# Substitutions in a minibinder for ribosomal protein uL10

The target was large ribosomal subunit protein uL10 from Pseudomonadota.

Target sequence: MNREGKAQLVAELNSALQETSVLLVVQYRGMTVAQADKLRNAIREAGGSYRVAKNTLIRRATADTSFSDVDQFLGGPVGIAWGPEPVALAKAVSETAKGVEPLKVIGGVLDGKAIDENGVKALSSLPSREELLAKLLGTMMNPVSGFVRVLNGVPTGFVRVLNGIAEKRQEEAA

Starting binder: SSEIAAMILIIVLFRIGKDVAKRRGEDLEEVYKMLRRALKRALRKEKDPEKRKTIRMAMNYNKEKIAEARAEKAANQ

A model of the two together, with the target as the first chain:
């Protein structure tokens, strides 16, 4: 790819990121063509996009955006996934990774906040956008009051999953 | 940790709320100020230390969102 092609890719990525809420980083090395197609299809069904790009191009595309903290996840060859629906995208990538051994979720950036692999798992474990919206609207006439109630009612199962991840990290550190 | 989970949920809920407010043509700054008042009331009522911590995290994030909404309005005036 020449200088003009690289500049065009950087501009295209930068523009696309202006309309996205989440950027995820995956390790793709070792996937077959069929496995890569499975990932691309799952991401597309979630309303997202996927690309393999050199780390330097990703850094250039994200440098002046809220996604600049993605840099910490750019070690070795990576693929990036992005889109407007963070829970759906995280589910698509995480579920695909369960069935595709070489596919690893590295981390990402959600609304300007870097999230590691455990954060992506937490994101993928949330109820769908439609379920969250229904809870906000169906239990309250005022969405603001519903927001507070959802915060206070974080499911015990969700908390236990995240605590299990924290315990695993402590075991590895020891 | 439960802190990471709470922060992820807060971010997702704020994004959904922003989308709803924009579809309704509402003033984001005013929506976030309404949410600030609701969060303050919730904090006063809540006794559970962990839930109180989650509410404070949401209040801190809400402060960032109010600042963003003000800056956007100033840029678009």
């Amino acid at each position: 790819m020449n200088r003009e092609g690289k500049a065009q890719l950087v501009a295209e990525l930068n523009s696309a990121l202006q309309e996205t809420s989440v950027l995820l980083v995956v390790q793709y090395r070792g996937m077959t063509v069929a496995q890569a197609d499975k990932l691309r299809n799952a991401i597309r069904e979630a309303g997202g996009s996927y690309r393999v790009a050199k780390n330097t191009l990703i850094r250039r595309a994200t440098a002046d955006t809220s996604f600049s903290d993605v840099d910490q996840f750019l070690g070795g060859p990576v693929g990036i996934a992005w889109g407007p629906e963070p829970v759906a995208l995280a589910k698509a990538v995480s579920e695909t990774a369960k069935g595709v051994e070489p596919l690893k979720v590295i981390g990402g950036v959600l609304d300007g906040k870097a999230i590691d692999e455990n954060g992506v798992k937490a994101l993928s474990s949330l109820p769908s956008r439609e379920e969250l919206l229904a809870k906000l609207l169906g239990t309250m006439m005022n969405p603001v009051s519903g927001f507070v109630r959802v915060l206070n009612g974080v499911p015990t199962g969700f908390v236990r999953v995240l605590n299990g991840i924290a315990e695993k990290r402590q075991e590895e550190a020891a | 940790s439960s802190e990471i989970a709470a922060m992820i949920l807060i971010i997702v809920l704020f994004r959904i709320g922003k989308d709803v407010a924009k579809r309704r043509g509402e003033d984001l700054e005013e929506v976030y100020k309404m949410l600030r008042r609701a969060l303050k009331r919730a904090l006063r009522k809540e006794k559970d230390p962990e839930k109180r911590k989650t509410i404070r995290m949401a209040m801190n994030y809400n402060k960032e969102k109010i600042a963003e909404a003000r800056a956007e309005k100033a840029a678009n005036q």

All structures and binding outcomes described here were predicted by computation, and none was measured.

## Variant 1

Changing binder Ile11 to Leu and Arg23 to Glu, both in helix 1, increased predicted affinity. Arg23 had sat near target Arg129, so its replacement may have relieved charge repulsion, although Glu23 found no stable partner. Leu11 kept contact with target Leu110 and Lys113 but not Asp111, which also lost its bonds to binder Tyr61 and Lys65. Neither substitution was tested alone, and both passed into the new parent, the design on which further variants were built.

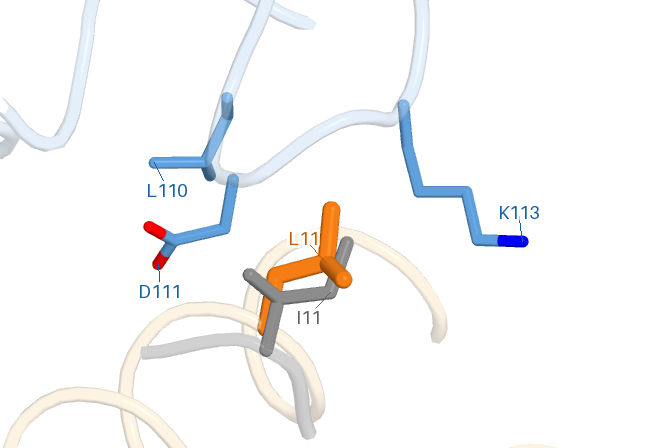
Ile11 to Leu beside target Leu110, Asp111 and Lys113, with the old side chain gray, the new one orange and target residues blue. Only one of the repeated predictions is pictured each time, with dashes for its possible hydrogen bonds; the text follows the consensus of the predictions, so the two can differ.

## Variant 2

With Ala58 to Tyr and Tyr61 to Arg in helix 3, the design was far less likely to bind, by the model. In the parent, Ala58 grazed target Leu151 and Tyr61 lay against target Lys113. The variant could not be placed reliably, leaving no new contacts to explain the loss. The parent was kept.

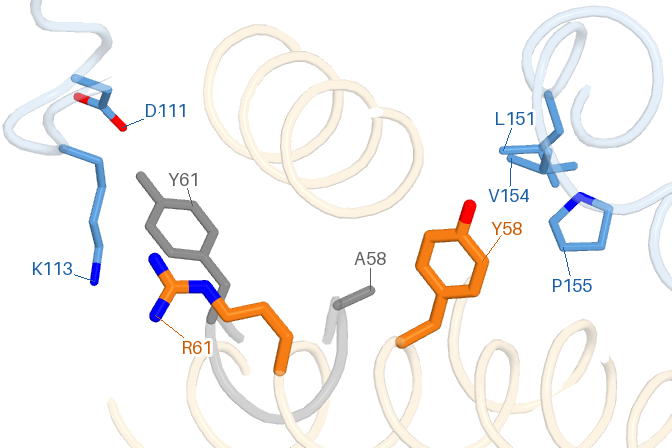
Tyr61 to Arg and Ala58 to Tyr, with target Asp111, Lys113 and Leu151.

## Variant 3

Arg15 to Val, Met34 to Glu and Ala58 to Tyr together made predicted binding stronger. Val15 gave up a salt bridge to target Asp111 but packed against it, Ser21 and Pro86. Glu34, in helix 2, lost methionine's contact with target Val144, and Tyr58 only brushed target Phe147. The binder shifted, and its Tyr61 and Lys65 regained their bonds to target Asp111, perhaps offsetting the packing that helix 1 lost on target Phe147 and Leu151. This variant became the parent.

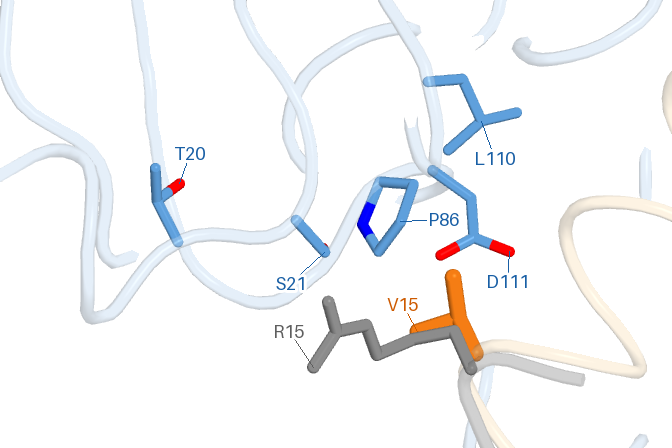
Arg15 to Val, with target Ser21, Pro86 and Asp111.

## Variant 4

The combination of Val12 to Leu, Phe14 to Trp and Thr54 to Val left binding much less likely in the model and was discarded. Val12 had nestled against target Val87 and Leu126, whereas Phe14 made only glancing contacts and Thr54 no lasting ones. Larger side chains may have crowded helix 1, but no dependable complex emerged to show it.

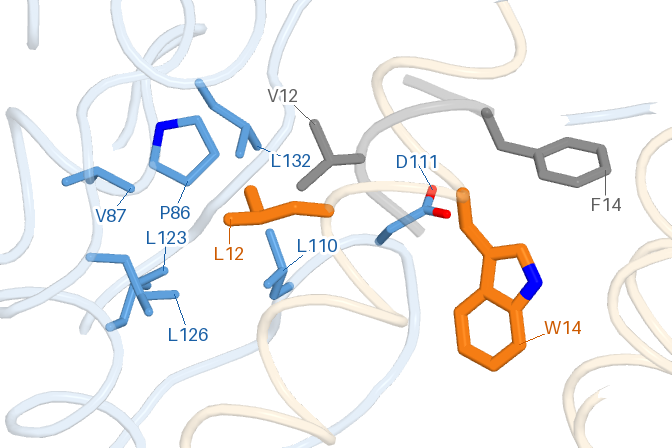
Val12 to Leu and Phe14 to Trp, with target Val87, Asp111 and Leu126.

## Variant 5

Gly17 to Phe, Tyr61 to Trp and Lys65 to His sharply decreased predicted affinity. Phe17 reached target Phe158 and Val161, but Trp61 lost tyrosine's hydrogen bonds to target Asp111, and His65 offered that aspartate a hydrogen bond in place of a salt bridge. As the binder moved, its Asp19 also parted from target Arg129. These polar losses plausibly outweighed the new contacts, and the parent stayed.

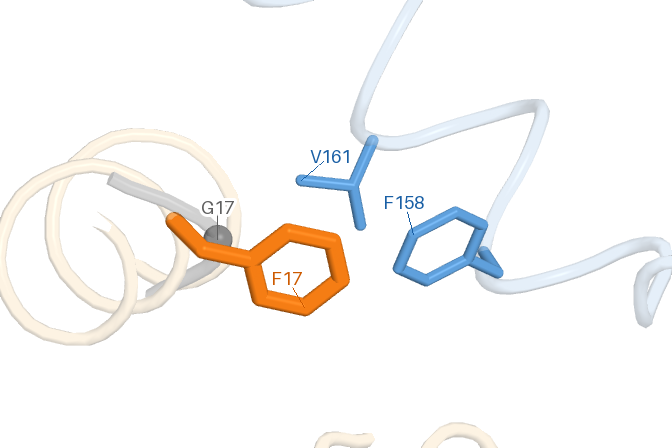
Gly17 to Phe near target Phe158 and Val161, with the old binder overlaid on the new pose.

## Variant 6

After Val12 to Tyr and Leu35 to Phe, predicted binding was much weaker, so neither was kept. Phe35 touched the same target residues as leucine, Val144 and Phe147. Tyr12 kept valine's partners and added target Pro86, Leu132 and a hydrogen bond to the Arg129 backbone. However, binder Val15 left target Ser21 and Pro86, suggesting that the large ring gained its contacts by displacing the helix.

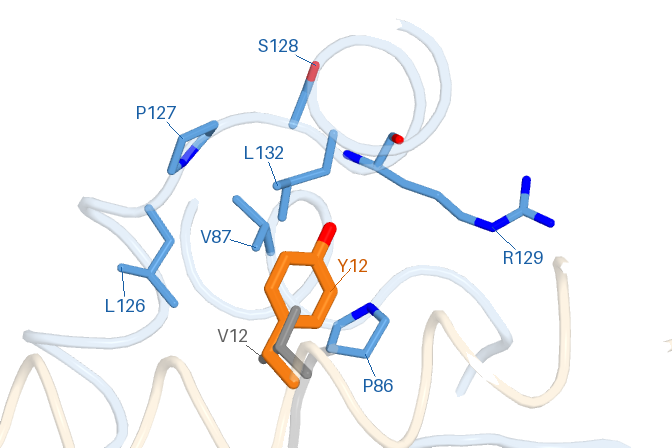
Val12 to Tyr, with target Pro86, Val87, Leu126, Arg129 and Leu132.

## Variant 7

Ile4 to Glu, Leu11 to Ile and Val15 to Met gave lower predicted affinity. Position 4 moved from target Asn118 to a hydrogen bond with the Gly119 backbone, but its new negative charge lay near target Asp116. Ile11 exchanged target Lys113 for Asp111, and Met15 exchanged target Pro86 for Leu110. Repulsion or altered packing could have been responsible. The parent was retained.

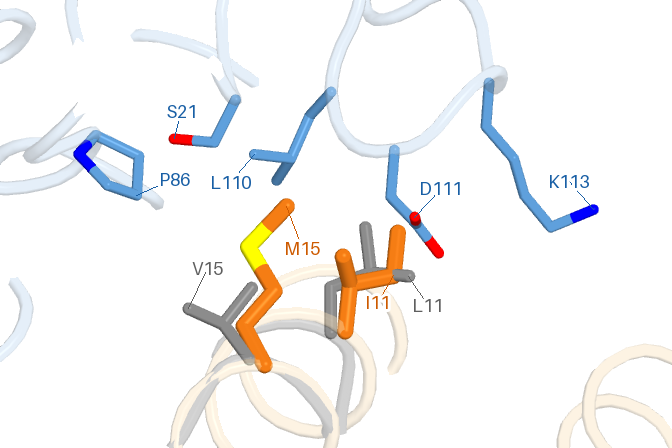
Val15 to Met and Leu11 to Ile near target Pro86, Leu110 and Asp111, with the old binder overlaid on the new pose.

## Variant 8

Substituting Leu9 to Ile and Leu13 to Ala weakened predicted binding greatly, and the pair was dropped. Ile9 still met target Leu126, while Ala13 lost only a faint contact with target Phe147. The binder shifted, but these small contact changes did not account for so large a decline.

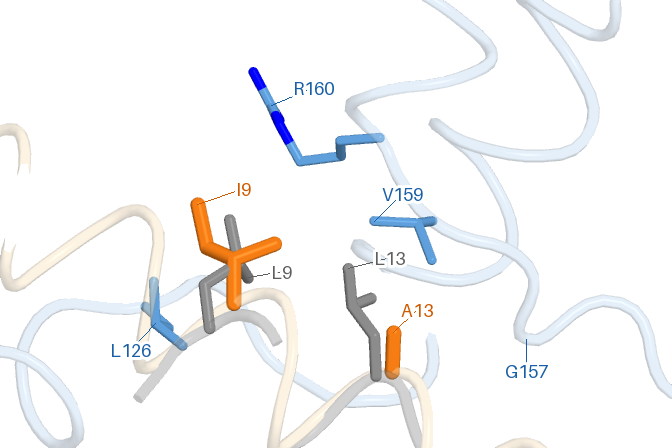
Leu9 to Ile and Leu13 to Ala near target Leu126 and Val159, with the old binder overlaid on the new pose.

## Variant 9

A variant carrying Leu11 to Val, Glu34 to Arg and Tyr61 to Trp was far less likely to bind, by the model, and was set aside. In the parent, Leu11 packed against target Leu110 and Lys113, Tyr61 hydrogen-bonded to target Asp111, and Glu34 had no regular partner. Trp61 may again have disrupted the aspartate contact, but the modelled complex was too uncertain to tell.

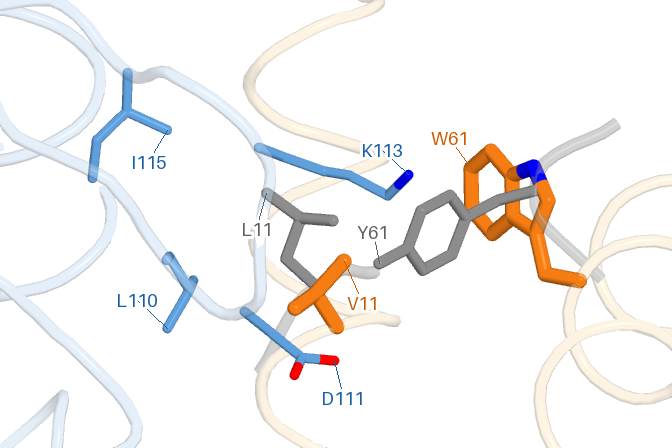
Leu11 to Val and Tyr61 to Trp, with target Leu110, Asp111 and Lys113.

## Variant 10

Ile16 to Gln, Lys18 to His and Leu35 to Phe made modelled binding far less likely, with no trustworthy placement. Ile16 had rested on target Leu132 and Leu133, and Leu35 on target Val144 and Phe147, while Lys18 had no consistent contact. Polar glutamine probably suited the two leucines poorly, although Phe35 had also appeared in an earlier loss. The parent was unchanged.

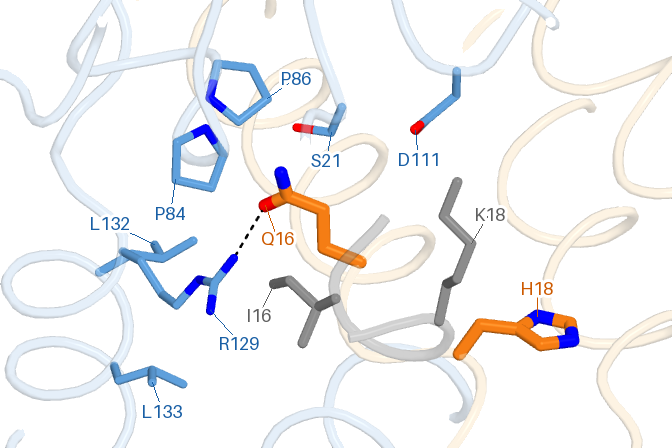
Ile16 to Gln and Lys18 to His, with target Asp111, Leu132 and Leu133.

## Variant 11

With Gly17 to Leu and Tyr61 to Arg, predicted affinity was much higher. Where glycine had only skimmed target Phe147, Leu17 packed against hydrophobic Phe158 and Leu162. Arg61 kept a hydrogen bond to the backbone of target Asp111 and formed a salt bridge with its side chain, despite the nearby positive charge of target Lys113. The binder repositioned, bringing its Leu13, Val20 and Arg24 onto target Val154, Leu162 and Ile165, respectively.

This variant became the parent. It contained both Tyr58 and Arg61, the pair that had fared badly in variant 2, suggesting that their value depended on the surrounding sequence.

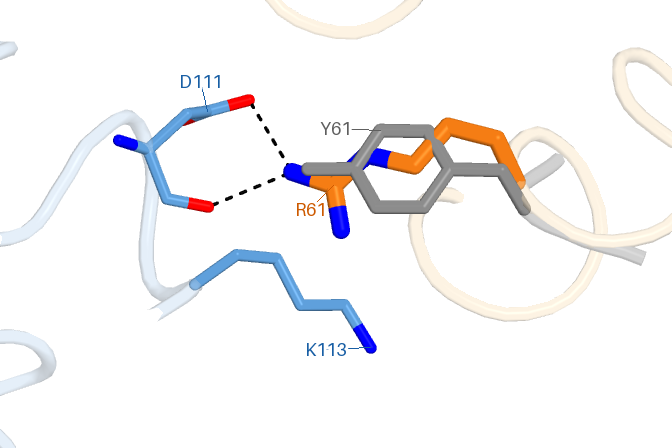
Tyr61 to Arg near target Asp111 and Lys113, with the old binder overlaid on the new pose.

## Variant 12

Ile8 to Phe and Glu34 to Gln decreased predicted affinity steeply and were not adopted. Gln34 preserved the contact with target Val161. Phe8 kept target Ile115, Gly119 and Ala122 but lost Leu123, and binder Leu9 came away from target Leu126. The rigid ring may have fitted this patch less well than isoleucine.

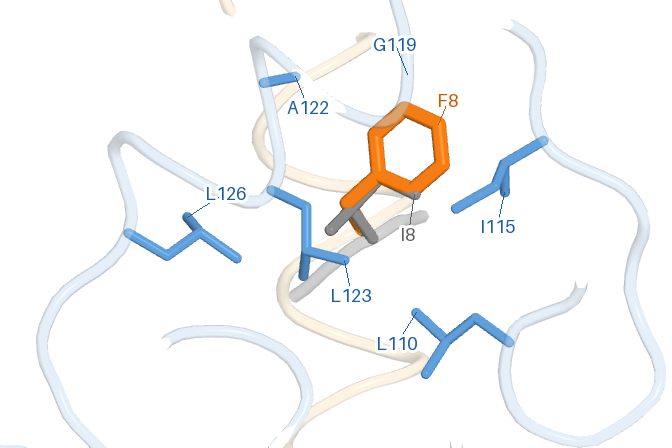
Ile8 to Phe, with target Ile115, Gly119, Ala122 and Leu123.

## Variant 13

Following Ile16 to Lys, Glu34 to Arg and Tyr58 to Leu, predicted binding was far weaker. Lys16 left target Arg129, Leu132 and Leu133 for a salt bridge with Glu85. Arg34 lost target Val161, and Leu58 lost target Pro155 and Phe158. The new charge pair apparently could not replace packing across all three helices, and the parent stood.

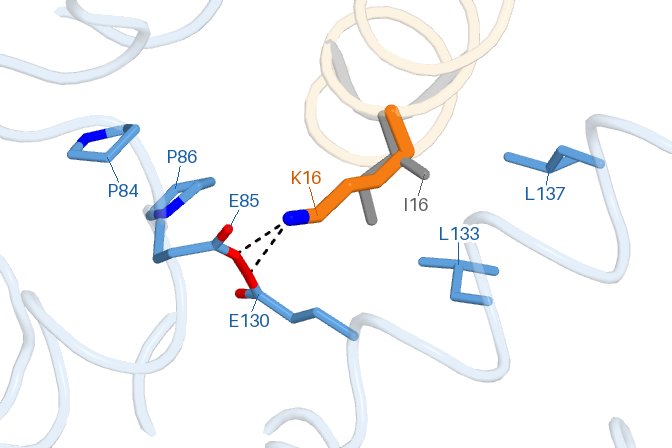
Ile16 to Lys near target Glu85 and Leu133, with the old binder overlaid on the new pose.

## Variant 14

Leu17 to Met, Asp19 to Val and Arg24 to Tyr produced much lower predicted affinity. Met17 made only light contacts where leucine had packed against target Phe158 and Leu162, and Val19 could not maintain the salt bridge to target Arg129. Tyr24 moved from target Ile165 and Arg169 to Arg160 and Gly164. Any of these changes could have contributed, and none was carried forward.

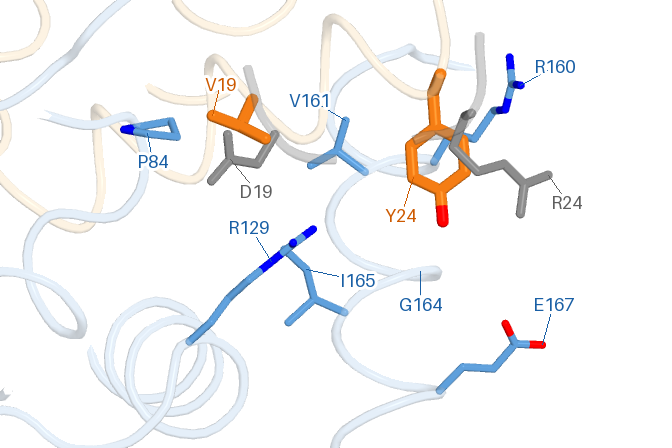
Arg24 to Tyr and Asp19 to Val, with target Arg129, Arg160, Gly164 and Ile165.

## Variant 15

Changing Leu9 to Val and Arg61 to Gly made predicted binding much weaker. Leu9 had packed against target Leu126 and Val150, whereas the shorter valine scarcely reached the surface. Gly61 lost all of arginine's contacts with target Asp111 and Lys113. Trimming both side chains probably loosened the interface, and the parent was kept.

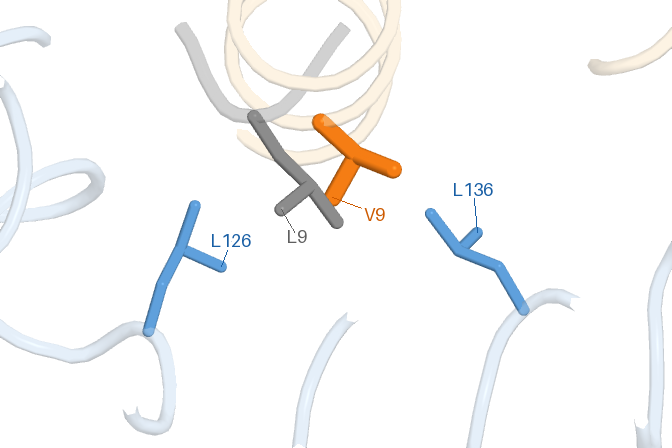
Leu9 to Val near target Leu126 and Leu136, with the old binder overlaid on the new pose.

## What the predictions favor

Variant 11 was the best design, with far stronger predicted binding than the start. It carried Ile11 to Leu, Arg15 to Val, Gly17 to Leu, Arg23 to Glu, Met34 to Glu, Ala58 to Tyr and Tyr61 to Arg.

Final binder: SSEIAAMILILVLFVILKDVAKERGEDLEEVYKELRRALKRALRKEKDPEKRKTIRMYMNRNKEKIAEARAEKAANQ

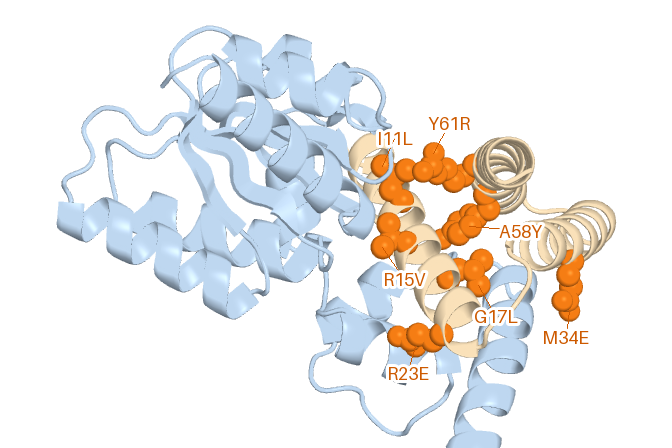
The final complex, with the target pale blue, the binder pale orange and substituted side chains as orange spheres.

The predictions favor a largely aliphatic face on binder helix 1. Ile8, Leu9, Leu11, Val12 and Val15 covered the target surface around Pro86, Val87, Leu110, Leu123 and Leu126, while binder Ile16 met target Leu132 and Leu133. Binder Leu13, Phe14, Leu17 and Val20, supported by Leu35 and Tyr58, engaged a second hydrophobic stretch running from target Val154 to Ala166.

Around this core, the models favor complementary charges: binder Arg61 and Lys65 for target Asp111, binder Glu64 for target Lys113, and binder Asp19 and Glu23 for target Arg129.

They argue against extra bulk at binder positions 8, 12 and 35, shorter side chains at 9 and 13, polar residues at 16, loss of the acid at 19, and Trp or Gly at 61. Because every variant combined substitutions, each of these preferences remains an inference.